Engineer: The target is Xre, a helix-turn-helix transcriptional regulator from Streptococcaceae, or possibly one domain of it.

Target sequence: MVTSKIFFKRLRKLRFRYGLTQNELAEIIGIKRNTYSDWENGKTEPSFENLIKLADLFEVSLDCLLGRE

The starting design is a 93-residue minibinder: SEEEAAEASGGPLSDAQIIALIDGIPADGNDPYDSPALTRLMTSMVRAEDRGEAEEKYQRASAIIRSKYSAAERERLQRILDDNADIWRNLDQ

Where does it sit?

Analyst: Along a basic target helix bearing K9, R10, R12, K13, F16 and R17, and the adjoining G19, L20, T21 and Q22. The binder reaches it mainly through helices 4 and 6. Every structure and binding outcome here is computed, with nothing measured.

Engineer: What does L38F/T43K do to the binder?

Analyst: Predicted binding is improved. Binder L38 has no steady contact, whereas F38 lies against target F16, plausibly a favorable aromatic pairing. K43 still touches F16 but loses threonine's hydrogen bond to its backbone, and binder Y33 replaces D34 against target Q22. Neither mutation can take sole credit, and both carry into the running best.

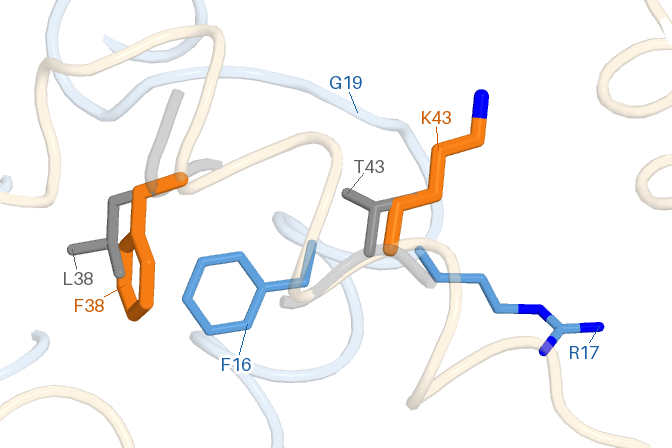
T43K and L38F near target F16, R17 and G19, with old side chains gray, new ones orange and target residues blue. These views use one predicted model apiece and draw its polar contacts as dashes; the text goes by what most predictions agree on, which may be fewer bonds.

Engineer: What about K43I/I87L?

Analyst: The predicted effect is strongly negative, and no reliable pose emerges. In the running best, binder K43 touches target F16, and I87 nestles among R12, K13 and F16. Leucine is just as hydrophobic but branches differently, so shape may matter, though K43I could equally be responsible.

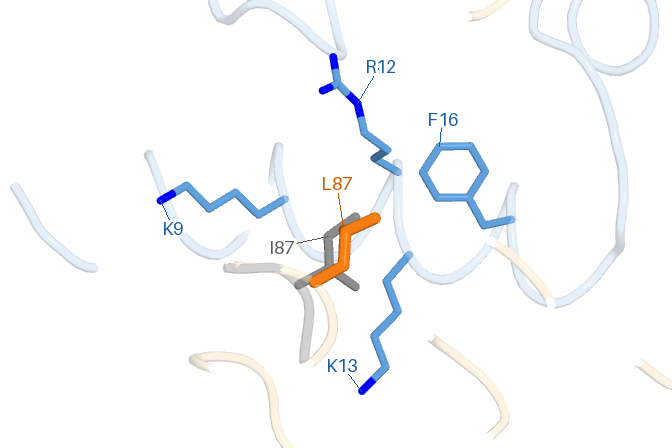
I87L, overlaid on the earlier pose, near target K9, R12, K13 and F16.

Engineer: And E2Q/K43V/V46A?

Analyst: The modelled interaction gets much weaker, with no dependable placement. Binder E2 has no steady contact, but V46 rests against target K13, F16 and R17. Alanine would cover less of that surface, and valine at 43 lacks lysine's reach.

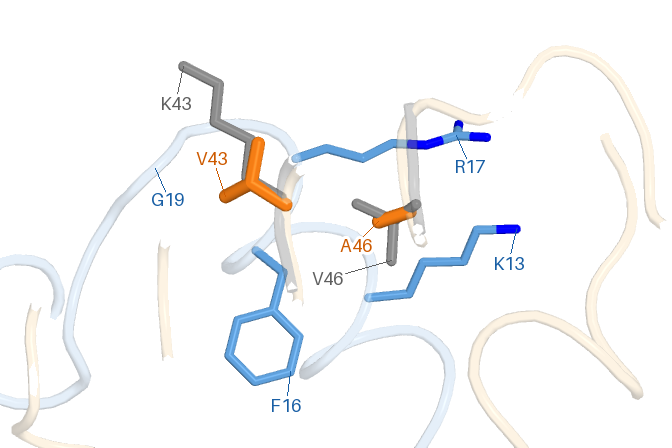
V46A and K43V near target K13, F16, R17 and G19.

Engineer: How does P32L/K68Q/N90F fare?

Analyst: It is predicted to stabilize the complex and becomes the running best. None of these positions steadily touches the target before or after, and binder N84 even loses a hydrogen bond to target R12. The contacts don't explain the gain.

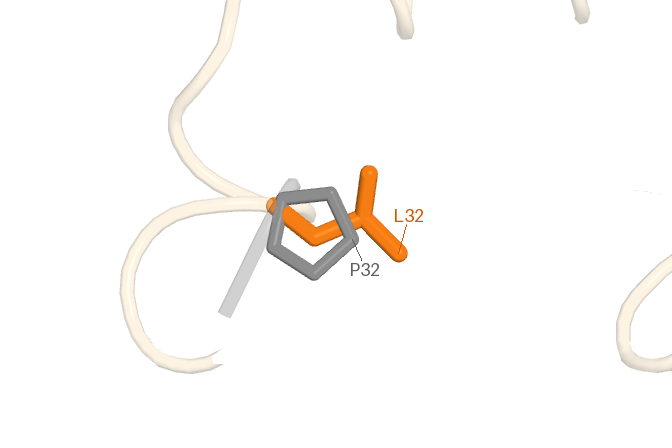
P32L, with no target residue close enough to draw.

Engineer: What comes of M45I/A71G/I80A?

Analyst: Predicted binding is improved, and these mutations join the running best. Again, neither old nor new side chains make steady target contacts. However, binder N84 regains its hydrogen bond to target R12 and leans on F16, so the mutations may act indirectly, perhaps by adjusting how helix 6 sits.

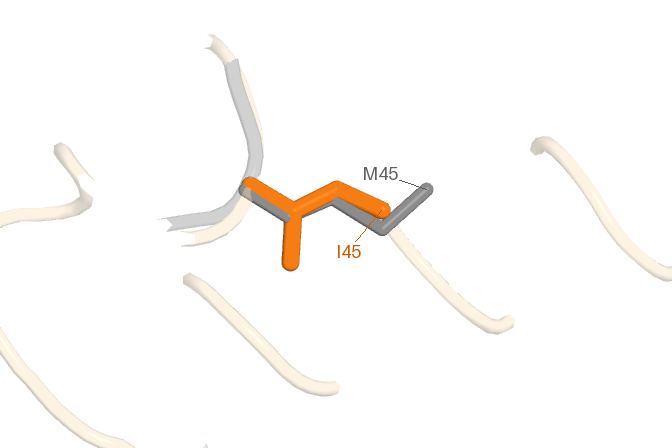
M45I, with no target residue within drawing range.

Engineer: What does Y33V/T39Q/L91Y do?

Analyst: It is predicted to weaken binding greatly, leaving the pose uncertain. Binder Y33 hydrogen-bonds to target R12, lies against R12, F16 and Q22, and pairs backbones with Q22. Valine has neither its ring nor its hydroxyl. Larger residues also replace T39, against target G19 and L20, and L91, against K9, R10 and K13, so the cause is unresolved.

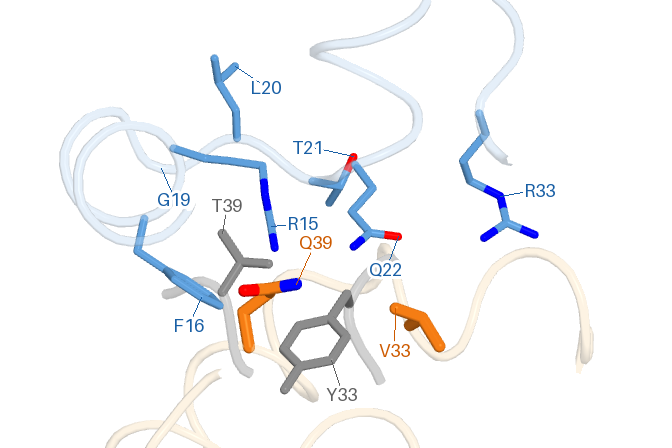
Y33V and T39Q near target F16, G19, L20 and Q22.

Engineer: And Y33F/K43T/L91A?

Analyst: Predicted binding is sharply reduced. Binder F33 keeps the packing and backbone pairing but, lacking the hydroxyl, loses the hydrogen bond to target R12. A91 makes no steady contact, and N84 leaves F16. T43 trades lysine's contact, now with target G19, for packing and a backbone hydrogen bond at F16, which apparently cannot offset the losses.

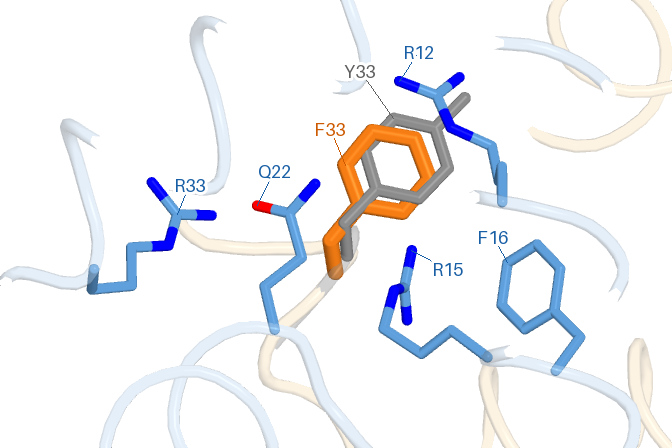
Y33F near target R12, F16 and Q22.

Engineer: What happens with D34W/D92Y?

Analyst: The design is predicted to destabilize the complex severely and has no trustworthy pose. In the running best, binder D34 hydrogen-bonds to the backbone of target Q22 and N23 and forms a salt bridge with R33. Tryptophan cannot replace that carboxylate. D92 only grazes R10 and K13, though removing both acids may be costly beside such a basic surface.

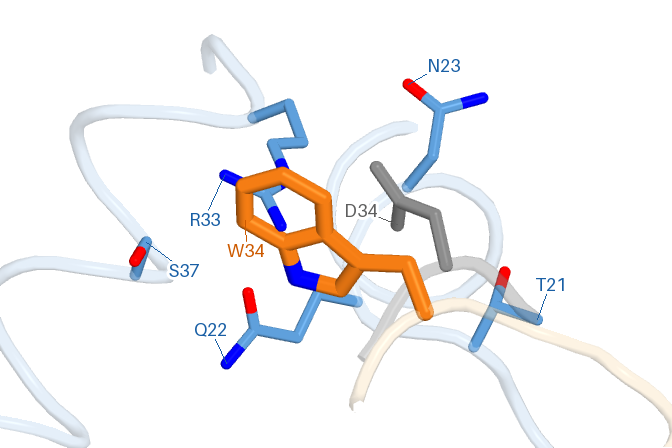
D34W, overlaid on the earlier pose, near target Q22, N23 and R33.

Engineer: How about N30D/D86E/L91F?

Analyst: The predicted effect is negative. Binder D86 has a salt bridge with target K9, but E86 makes no steady contact despite the same charge, suggesting that length matters. F91 touches target I6 and K9, giving up R10 and K13. Position 30 just brushes target R33 either way.

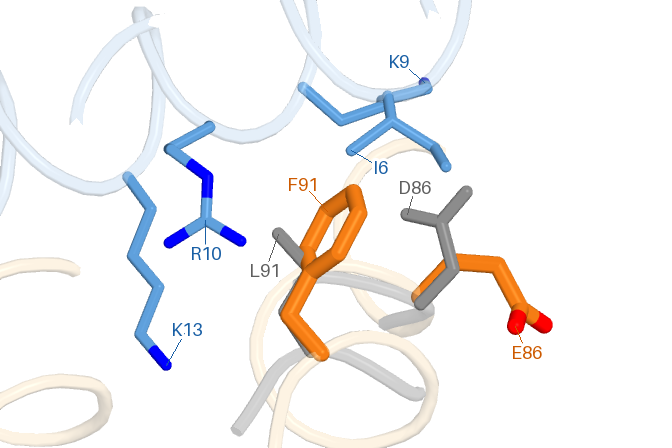
L91F and D86E near target I6, K9, R10 and K13.

Engineer: What of Y33M/V46M/D86W?

Analyst: The modelled interaction gets far weaker. Binder M33 retains the packing but cannot hydrogen-bond to target R12 as tyrosine does. M46 touches K13, giving up valine's contacts with F16 and R17, including a backbone hydrogen bond to R17. W86 lies against K9 and R12 without the salt bridge. Nonpolar contact seems a poor substitute for these polar links.

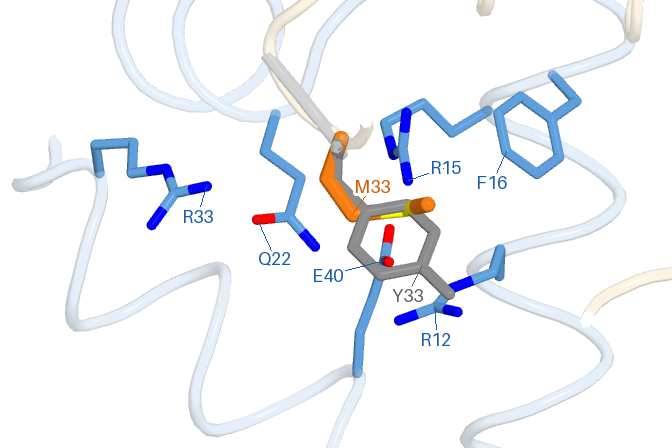
Y33M near target R12, F16 and Q22.

Engineer: What does S35T/V46Y/L91Y give?

Analyst: Predicted binding is greatly reduced, with no credible docking. Binder S35 only skims target T21. Bulky rings replace V46, against F16 and R17, and L91, against K9, R10 and K13, and may not fit where those aliphatic side chains do.

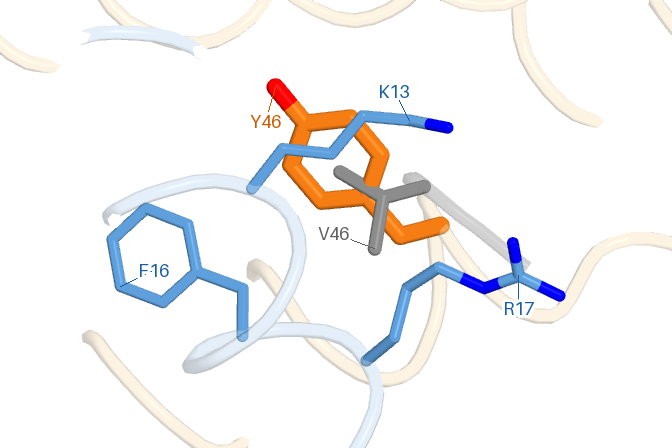
V46Y near target K13, F16 and R17.

Engineer: And T39L/M42N?

Analyst: This pair is predicted to weaken binding substantially, and the pose is unresolved. Leucine may crowd the target's G19 and L20, where binder T39 sits. Asparagine puts a short polar amide where M42 offers a nonpolar surface to target F16.

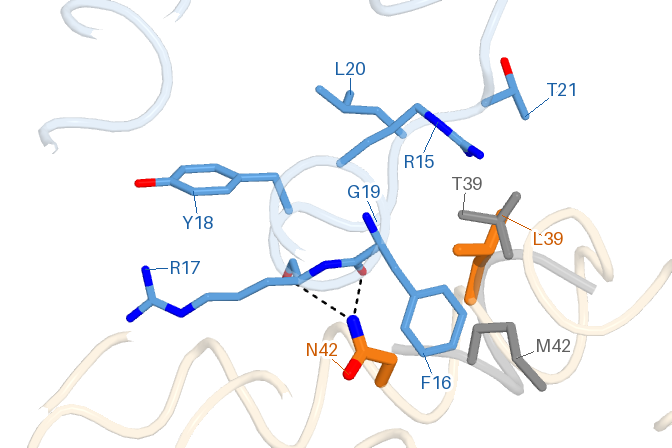
T39L and M42N near target F16, G19 and L20.

Engineer: How does P36A/V46F turn out?

Analyst: The modelled interaction gets much weaker, without a reliable arrangement. Binder P36 rests on target T21, and alanine removes its ring. Phenylalanine may overfill valine's place by F16 and R17. Smaller and larger residues at 46 alike accompany predicted losses, though always alongside other mutations.

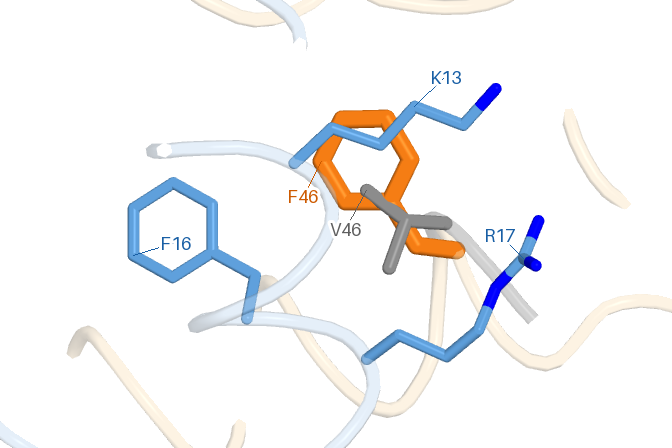
V46F near target K13, F16 and R17.

Engineer: What about K43W/N84M/I87W?

Analyst: The predicted effect is heavily negative, and the binder's position is uncertain. Methionine cannot reproduce binder N84's hydrogen bond to target R12. The tryptophans may be too large for K43's place beside G19 and I87's among R12, K13 and F16.

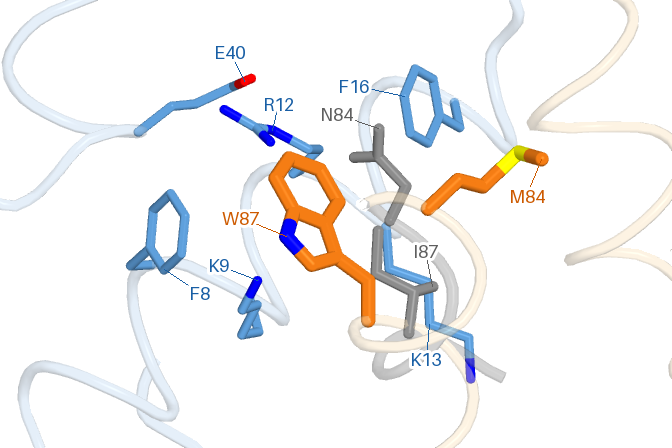
I87W and N84M, overlaid on the earlier pose, near target R12, K13 and F16.

Engineer: And P36G/M42A/L91A?

Analyst: It is predicted to destabilize the complex greatly, with no convincing pose. Each mutation trims a binder side chain that touches the target: P36 at T21, M42 at F16, and L91 at K9, R10 and K13. Lost nonpolar packing is a likely explanation.

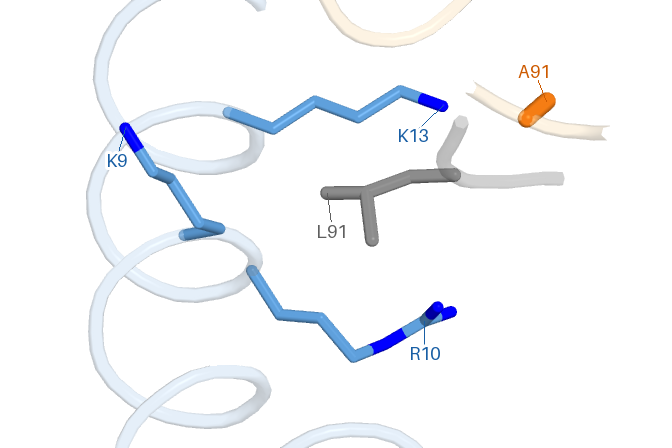
L91A, overlaid on the earlier pose, near target K9, R10 and K13.

Engineer: What follows from K43T/N84L/L91P?

Analyst: Predicted binding is steeply reduced. Binder T43 again leaves target G19 and hydrogen-bonds to the F16 backbone. However, L84 touches R12 and F16 without asparagine's hydrogen bond, and P91 makes no steady contact. Binder Y33 also loses its bond to R12, and F38 leaves F16, so the disruption extends beyond the mutated positions.

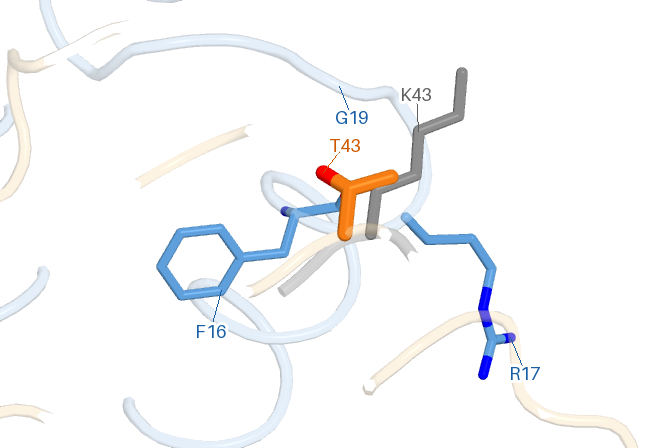
K43T near target F16, R17 and G19.

Engineer: How does T39M/K43W/R47E do?

Analyst: The modelled interaction gets far weaker, and no dependable pose appears. Binder R47 sits near the like-charged target R17, so glutamate might seem attractive, but R47 also lies against R17 and hydrogen-bonds to its backbone. Losing that could hurt, as could the added bulk at 39 and 43 beside G19.

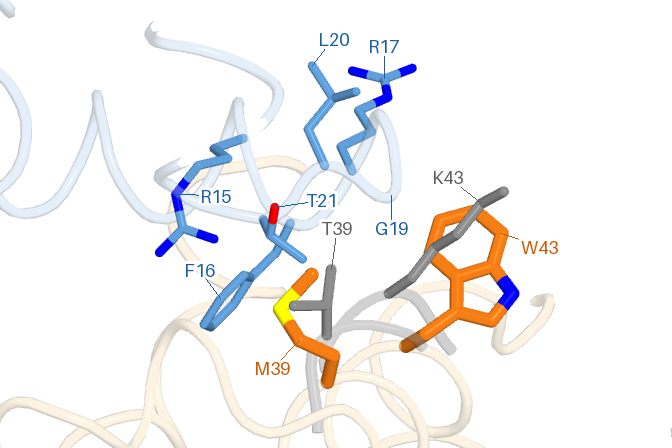
T39M and K43W near target F16, G19 and L20.

Engineer: And M42Q/L91I?

Analyst: The pair is predicted to weaken binding markedly, leaving the placement in doubt. Glutamine is about the size of binder M42 but offers target F16 a polar amide. Isoleucine branches earlier than L91 and may fit differently against K9, R10 and K13. Either could be responsible.

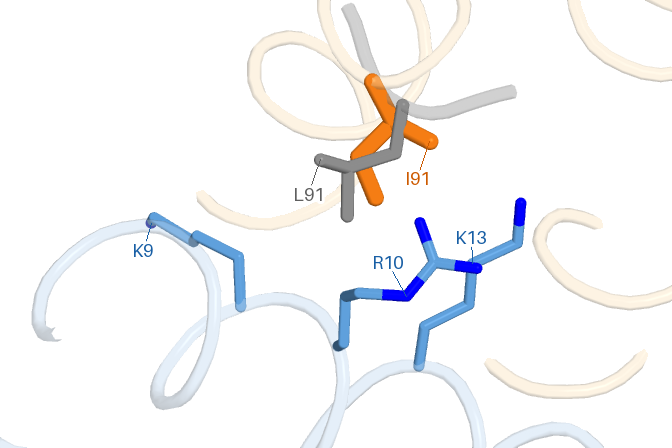
L91I, overlaid on the earlier pose, near target K9, R10 and K13.

Engineer: Which design is best overall?

Analyst: The one combining L38F/T43K, P32L/K68Q/N90F and M45I/A71G/I80A. Its predicted binding is greatly improved over the start, and its interface is confidently modelled.

Final sequence: SEEEAAEASGGPLSDAQIIALIDGIPADGNDLYDSPAFTRLMKSIVRAEDRGEAEEKYQRASAIIRSQYSGAERERLQRALDDNADIWRFLDQ

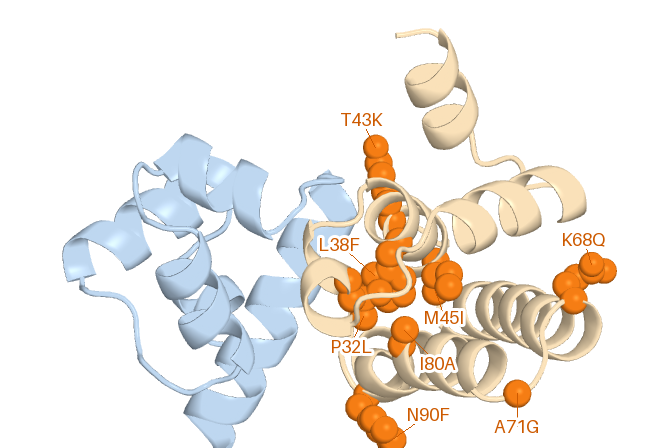
The final complex, with the target pale blue, the binder pale orange and side chains that differ from the start as orange spheres.

Engineer: So what does this target want from a binder?

Analyst: The predictions favor a close-fitting, largely nonpolar surround for target F16, made by binder Y33, F38, M42, V46 and I87. L91 adds an aliphatic side chain against target K9, R10 and K13, while compact P36 and T39 cover the G19 to T21 loop, with long, slender K43 beside G19.

Around that, they favor well-placed polar groups: the binder's Y33 hydroxyl and N84 amide for target R12, short acids at 34 and 86 for target R33 and K9, and R47 for the backbone of target R17.

They disfavor removing those polar groups, putting amides at 42, trimming the packing residues, or adding bulk at 39, 46, 87 or 91. Even similar residues deserve caution, and positions away from the interface can matter. Because mutations always come in groups here, each single-position preference remains an inference.